The target is a glyoxalase-like domain-containing protein from Streptomyces, and the sequence here may be a single domain of it. The binding site runs across several β-strands and their neighbouring loops. The binder is a nanobody, numbered sequentially along its chain rather than by an antibody scheme.

Target sequence: MDISDDGPELAPEWRDAGHNVCGILRGHGVSAVAELFVRAGWRSDSSSWEGYEVQTRWCRVELDPLDRAETLLNGVVDPGRLDVLASLLSRFGVGFVLELYDESGGLLREVTG

Starting nanobody: QVQLVESGGGLVQAGGSLRLSCAASGFTSSSFSAHWYRQAPGKEREWVAAILGGGSSEHYADSVKGRFTISRDNAKNTVYLQMNSLKPEDTAVYYCNVIGYIGGKPGRRYWGQGTQVTVSA

Every structure and binding effect below is predicted, not measured. Each step mutates the best design so far and is compared with it.

Is Y101F+P106G worth synthesizing, judging by predicted binding? In the nanobody's CDR3, Y101 rests against target G18 and P106 against target D16. Yes, binding is predicted to improve, and both mutations are kept. F101 now lies on the target's E103–G105 loop, while binder G106 and G107 form backbone hydrogen bonds with target E103 and H19. Glycine may free CDR3 to settle there, though neither mutation can be credited alone.

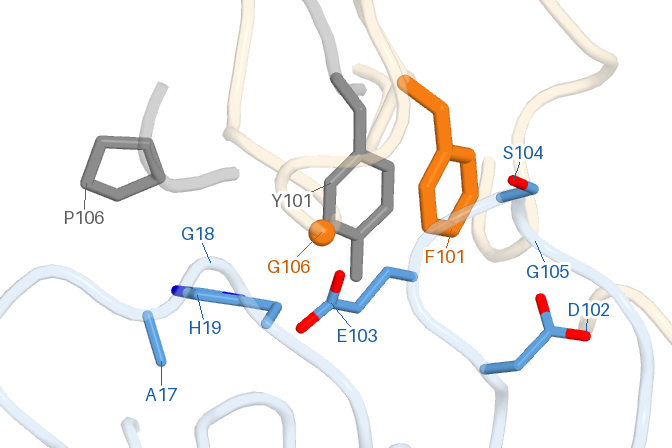
Y101F+P106G near target G18, H19 and E103–G105, with old side chains in gray, new ones in orange and target residues in blue. Here and below, any dashes link polar atoms that lie close in one sampled model; the description keeps to bonds found in a majority of the models.

How would binding shift with I99Y? This CDR3 isoleucine only grazes target H19 and N74. Predicted binding stays about the same, so isoleucine stays. Tyrosine packs against both and hydrogen bonds to H19, but binder F32 loses its hold on target C22 and Y101, which may cancel the gain.

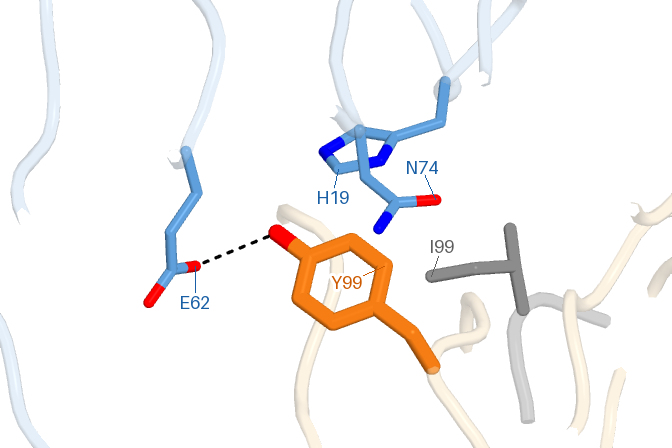
I99Y with target H19, E62 and N74.

Is G107Q favourable or unfavourable? G107, in CDR3, pairs its backbone with that of target H19. Neither: it is predicted to be neutral and is set aside. Glutamine keeps a hydrogen bond to H19 and packs against target H19 and Y101, but the nanobody shifts and its F32 again loses contact. It looks like an even trade.

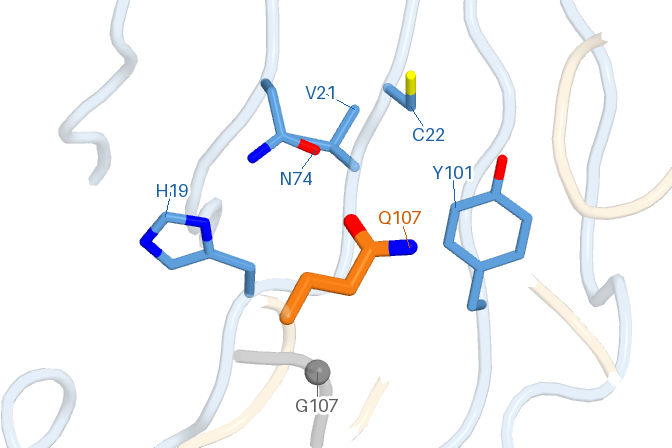
G107Q with target H19, C22 and Y101.

How does L52Y stack up against the best design so far? L52, in CDR2, sits on target I24 and E99. The variant falls behind in predicted binding. Tyrosine keeps both contacts and reaches target C22, yet the backbone hydrogen bond from binder G54 to target E99 disappears. The ring may be too bulky for CDR2 to sit properly.

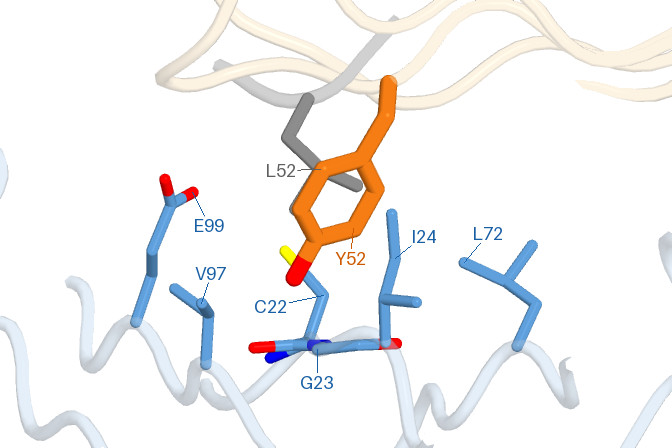
L52Y with target C22, I24 and E99.

Would F32Y+G106P be worth making? F32 in CDR1 touches target H19, C22 and Y101, and G106 has its backbone bond to target E103. Probably not, as predicted binding looks unchanged. Y32 finds no lasting contact, and the restored proline only brushes target E62. The nanobody moves, and new hydrogen bonds from its S57 to target E99 and E110 may make up the difference.

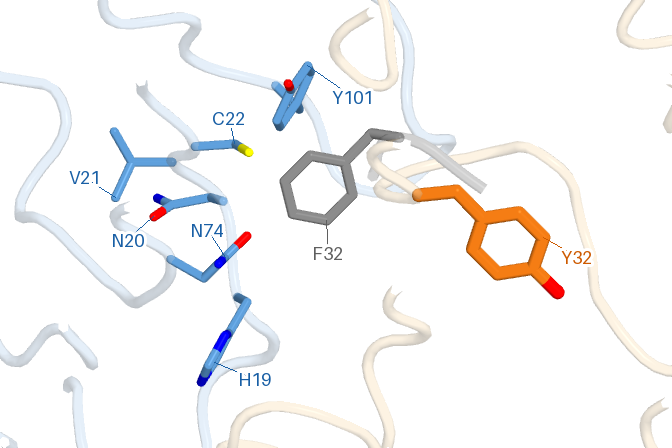
F32Y with target H19, C22 and Y101.

What would L52I+G106Y do to binding? The leucine lies on target I24 and E99, and the glycine bonds to the backbone of target E103. Binding is expected to weaken sharply. No reliable placement of the nanobody emerges, so there are no contacts to read, and either mutation could be responsible.

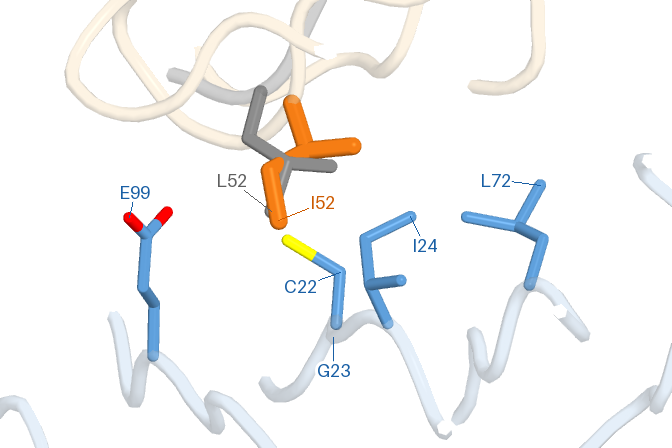
L52I with target C22, I24 and E99.

Does I99H+G107F help or hurt? Binder I99 lightly touches target H19 and N74, while G107 makes the backbone bond to H19. The pair is predicted to be unfavourable. The modelled complex is too uncertain to show why, or to separate the two mutations.

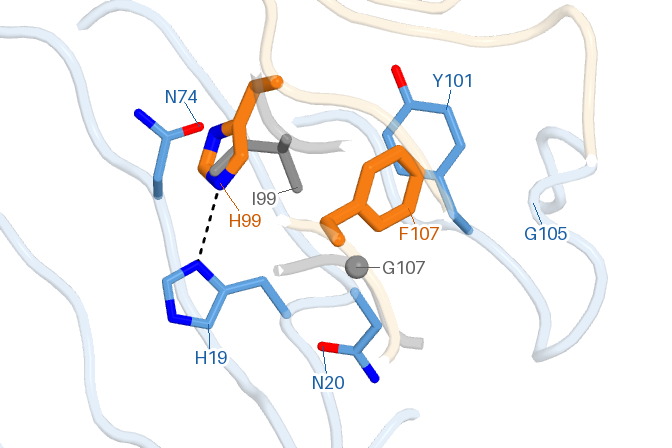
I99H+G107F with target H19, N74 and Y101.

Where does L52R stand against the best design so far? It replaces the leucine that covers target I24 and E99. It is predicted to be far behind, with no dependable binding position. A salt bridge to E99 might seem plausible, but a long, charged side chain is probably a poor partner for nonpolar I24.

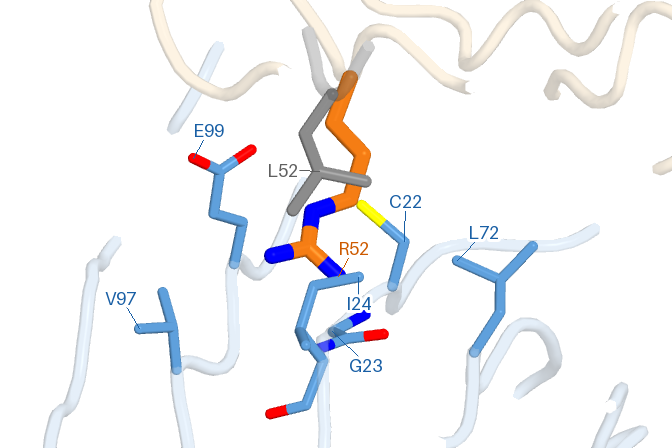
L52R laid onto the earlier design's pose, with target I24, V97 and E99.

Is L52G worth synthesizing? This removes the side chain resting on target I24 and E99 altogether. No, it is predicted to bind much worse. The model cannot place the nanobody with confidence, which suggests that the leucine's packing helps hold the complex together.

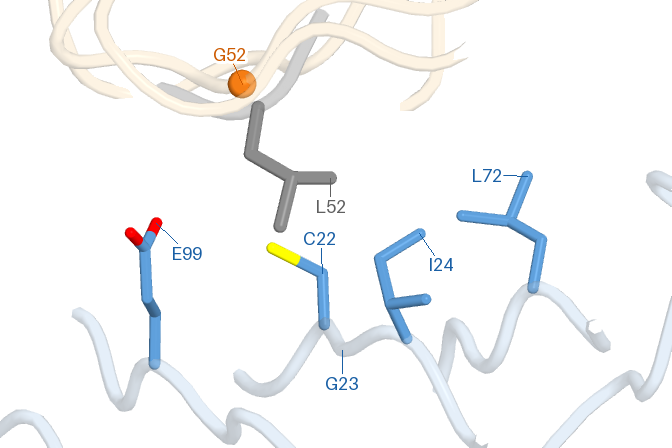
L52G laid onto the earlier design's pose, with target C22, I24 and E99.

How would binding respond to L52F? Again the starting point is leucine against target I24 and E99. Binding is expected to weaken, so leucine stays. Phenylalanine spreads further, adding target C22, G23 and V97, but the wider contact does not pay. Since both aromatic rings do worse, shape seems to matter more here than area.

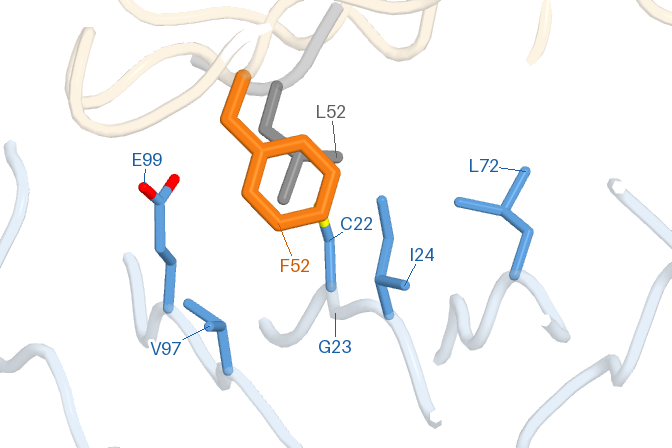
L52F with target C22, G23, I24, V97 and E99.

Is G104D favourable for binding? This CDR3 glycine skims target E103 and S104. It looks neutral in the prediction and is not kept. Aspartate packs against E103, and its neighbours gain hydrogen bonds to that target loop. Lost packing by binder F32 and F101, and perhaps the meeting of two acids, may offset this.

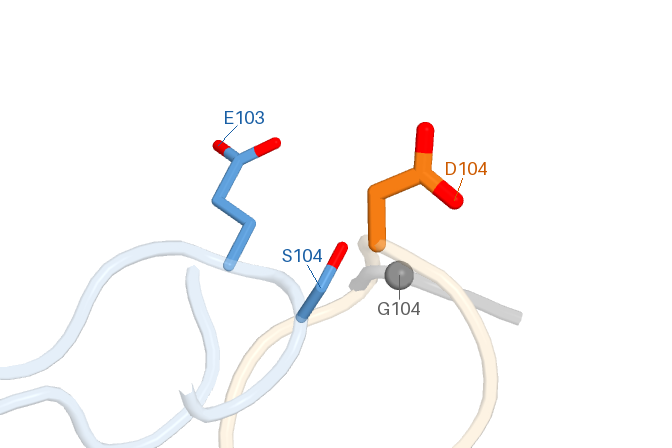
G104D with target E103 and S104.

How does I99W compare with the best design so far? The isoleucine still makes only glancing contact with target H19 and N74. The variant comes out ahead in predicted binding and is carried forward. Tryptophan spans target H19, V21, C22, N74 and Y101, and binder S29 gains a hydrogen bond to the backbone of target G105. F32 loses its packing, as it does with tyrosine at 99, but the larger double ring seems to cover enough surface to outweigh that.

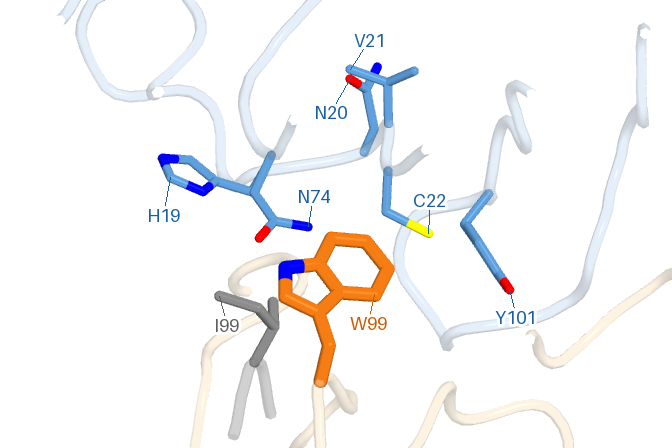
I99W with target H19, V21, C22, N74 and Y101.

Is S31Y worth making, going by predicted affinity? S31, in CDR1, forms a backbone hydrogen bond with target Y101. No, it is predicted to bind worse. Tyrosine merely brushes target G105, and both S31's bond and W99's packing on target Y101 are gone. A large ring here may disturb the fit around that target tyrosine.

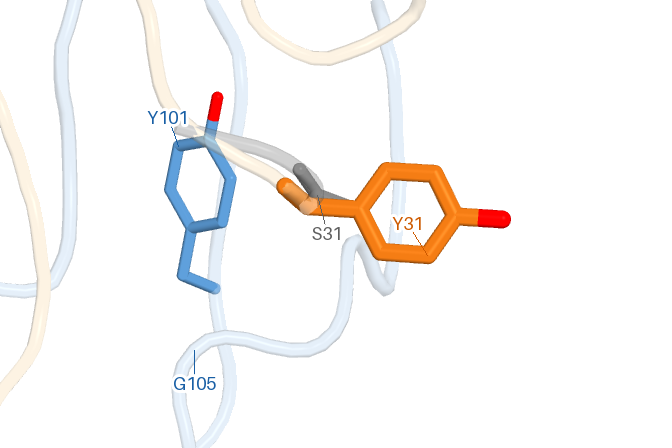
S31Y with target Y101 and G105.

How would binding shift if the nanobody took on G106R? In the current design, this glycine just grazes target G18 and H19. Modelled binding weakens. Arginine forms a salt bridge with target E53 but also lies against the positively charged target R60. The nanobody shifts, losing the contacts of S29 with target G105 and W47 with target E70, which together probably cost more than the salt bridge returns.

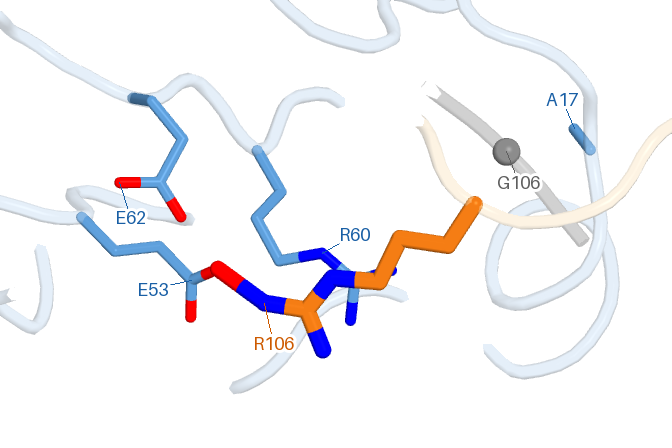
G106R with target E53, R60 and E62, and the old binder laid onto the new pose.

Is S33P favourable or unfavourable? This CDR1 serine now makes only faint contact with target C22, E99 and Y101. The mutation is predicted to be strongly favourable, and it is kept. Proline packs against C22 and Y101. Its compact, nonpolar ring probably suits the cysteine and the aromatic ring beside it, and it may also stiffen the end of CDR1 in a useful shape.

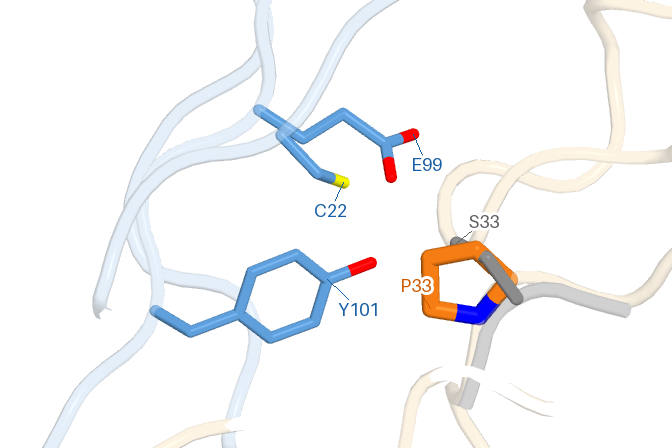
S33P with target C22, E99 and Y101.

How does P33V+G53A measure up? Binder P33 packs on target C22 and Y101, and G53 in CDR2 makes a backbone hydrogen bond to target E99. The variant is predicted to be far behind. Valine keeps C22 but loses Y101, which alanine now touches while retaining the E99 bond. Binder T28 and S31 lose their hydrogen bonds to the target. Losing proline or crowding the glycine position could each unseat CDR1, and this step cannot tell them apart.

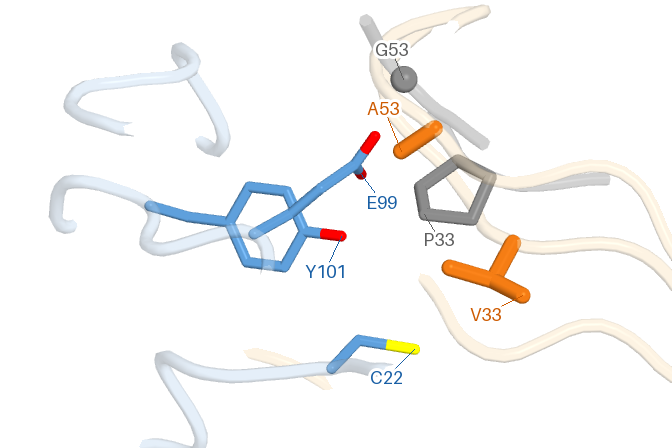
P33V+G53A with target C22, E99 and Y101.

Is R109F worth synthesizing? This CDR3 arginine has salt bridges to target E62 and D64 in the starting design, but by now only brushes target L72 and N74. Yes, likely worth it: predicted binding improves and the mutation is kept. Phenylalanine packs against L72 and N74. With the charge apparently doing little, a nonpolar ring probably makes a better partner for the leucine.

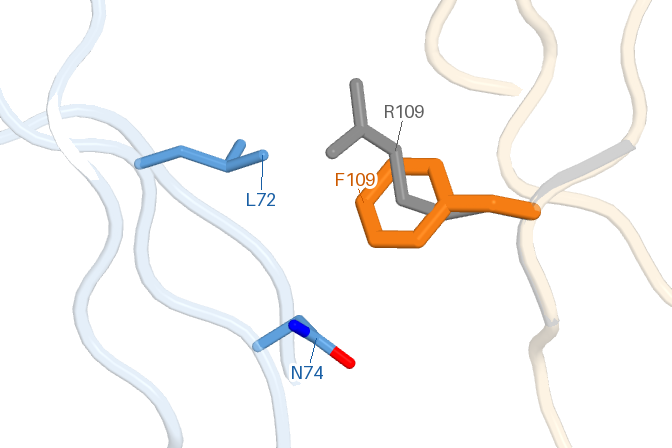
R109F with target L72 and N74.

The best design overall carries S33P+I99W+Y101F+P106G+R109F. It is predicted to bind far better than the starting nanobody, and its interface is modelled with confidence.

Final nanobody: QVQLVESGGGLVQAGGSLRLSCAASGFTSSSFPAHWYRQAPGKEREWVAAILGGGSSEHYADSVKGRFTISRDNAKNTVYLQMNSLKPEDTAVYYCNVWGFIGGKGGRFYWGQGTQVTVSA

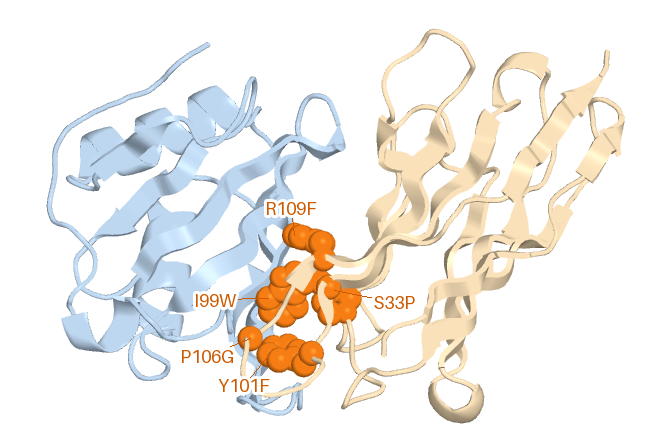
The final complex, with the target in pale blue, the nanobody in pale orange and side chains that differ from the start as orange spheres.

For this target, the predictions favour well-fitted, mostly nonpolar side chains across the strands. That means proline at binder position 33 against target C22 and Y101, tryptophan at 99 over target H19–C22, N74 and Y101, and phenylalanine at 109 on target L72 and N74. Position 52 is best left as leucine, on target I24, V97 and E99. Binder F101 covers target Y101, S104 and G105, although its benefit is only seen together with G106, and framework W47 rests on target L66, D67 and E70.

Around this packing, the favoured design uses small residues and hydrogen bonds involving the backbone. Binder T28, S29 and S31 hold target S104, G105 and Y101, binder G53 and G54 hold target E99, and binder G107 holds target H19.

The predictions argue against an aromatic ring, arginine or glycine at binder position 52, tyrosine at 31 and arginine at 106, and against the pairs L52I+G106Y, I99H+G107F and P33V+G53A. An added hydrogen bond or salt bridge is no guarantee of better predicted binding, especially when it comes at the expense of existing packing.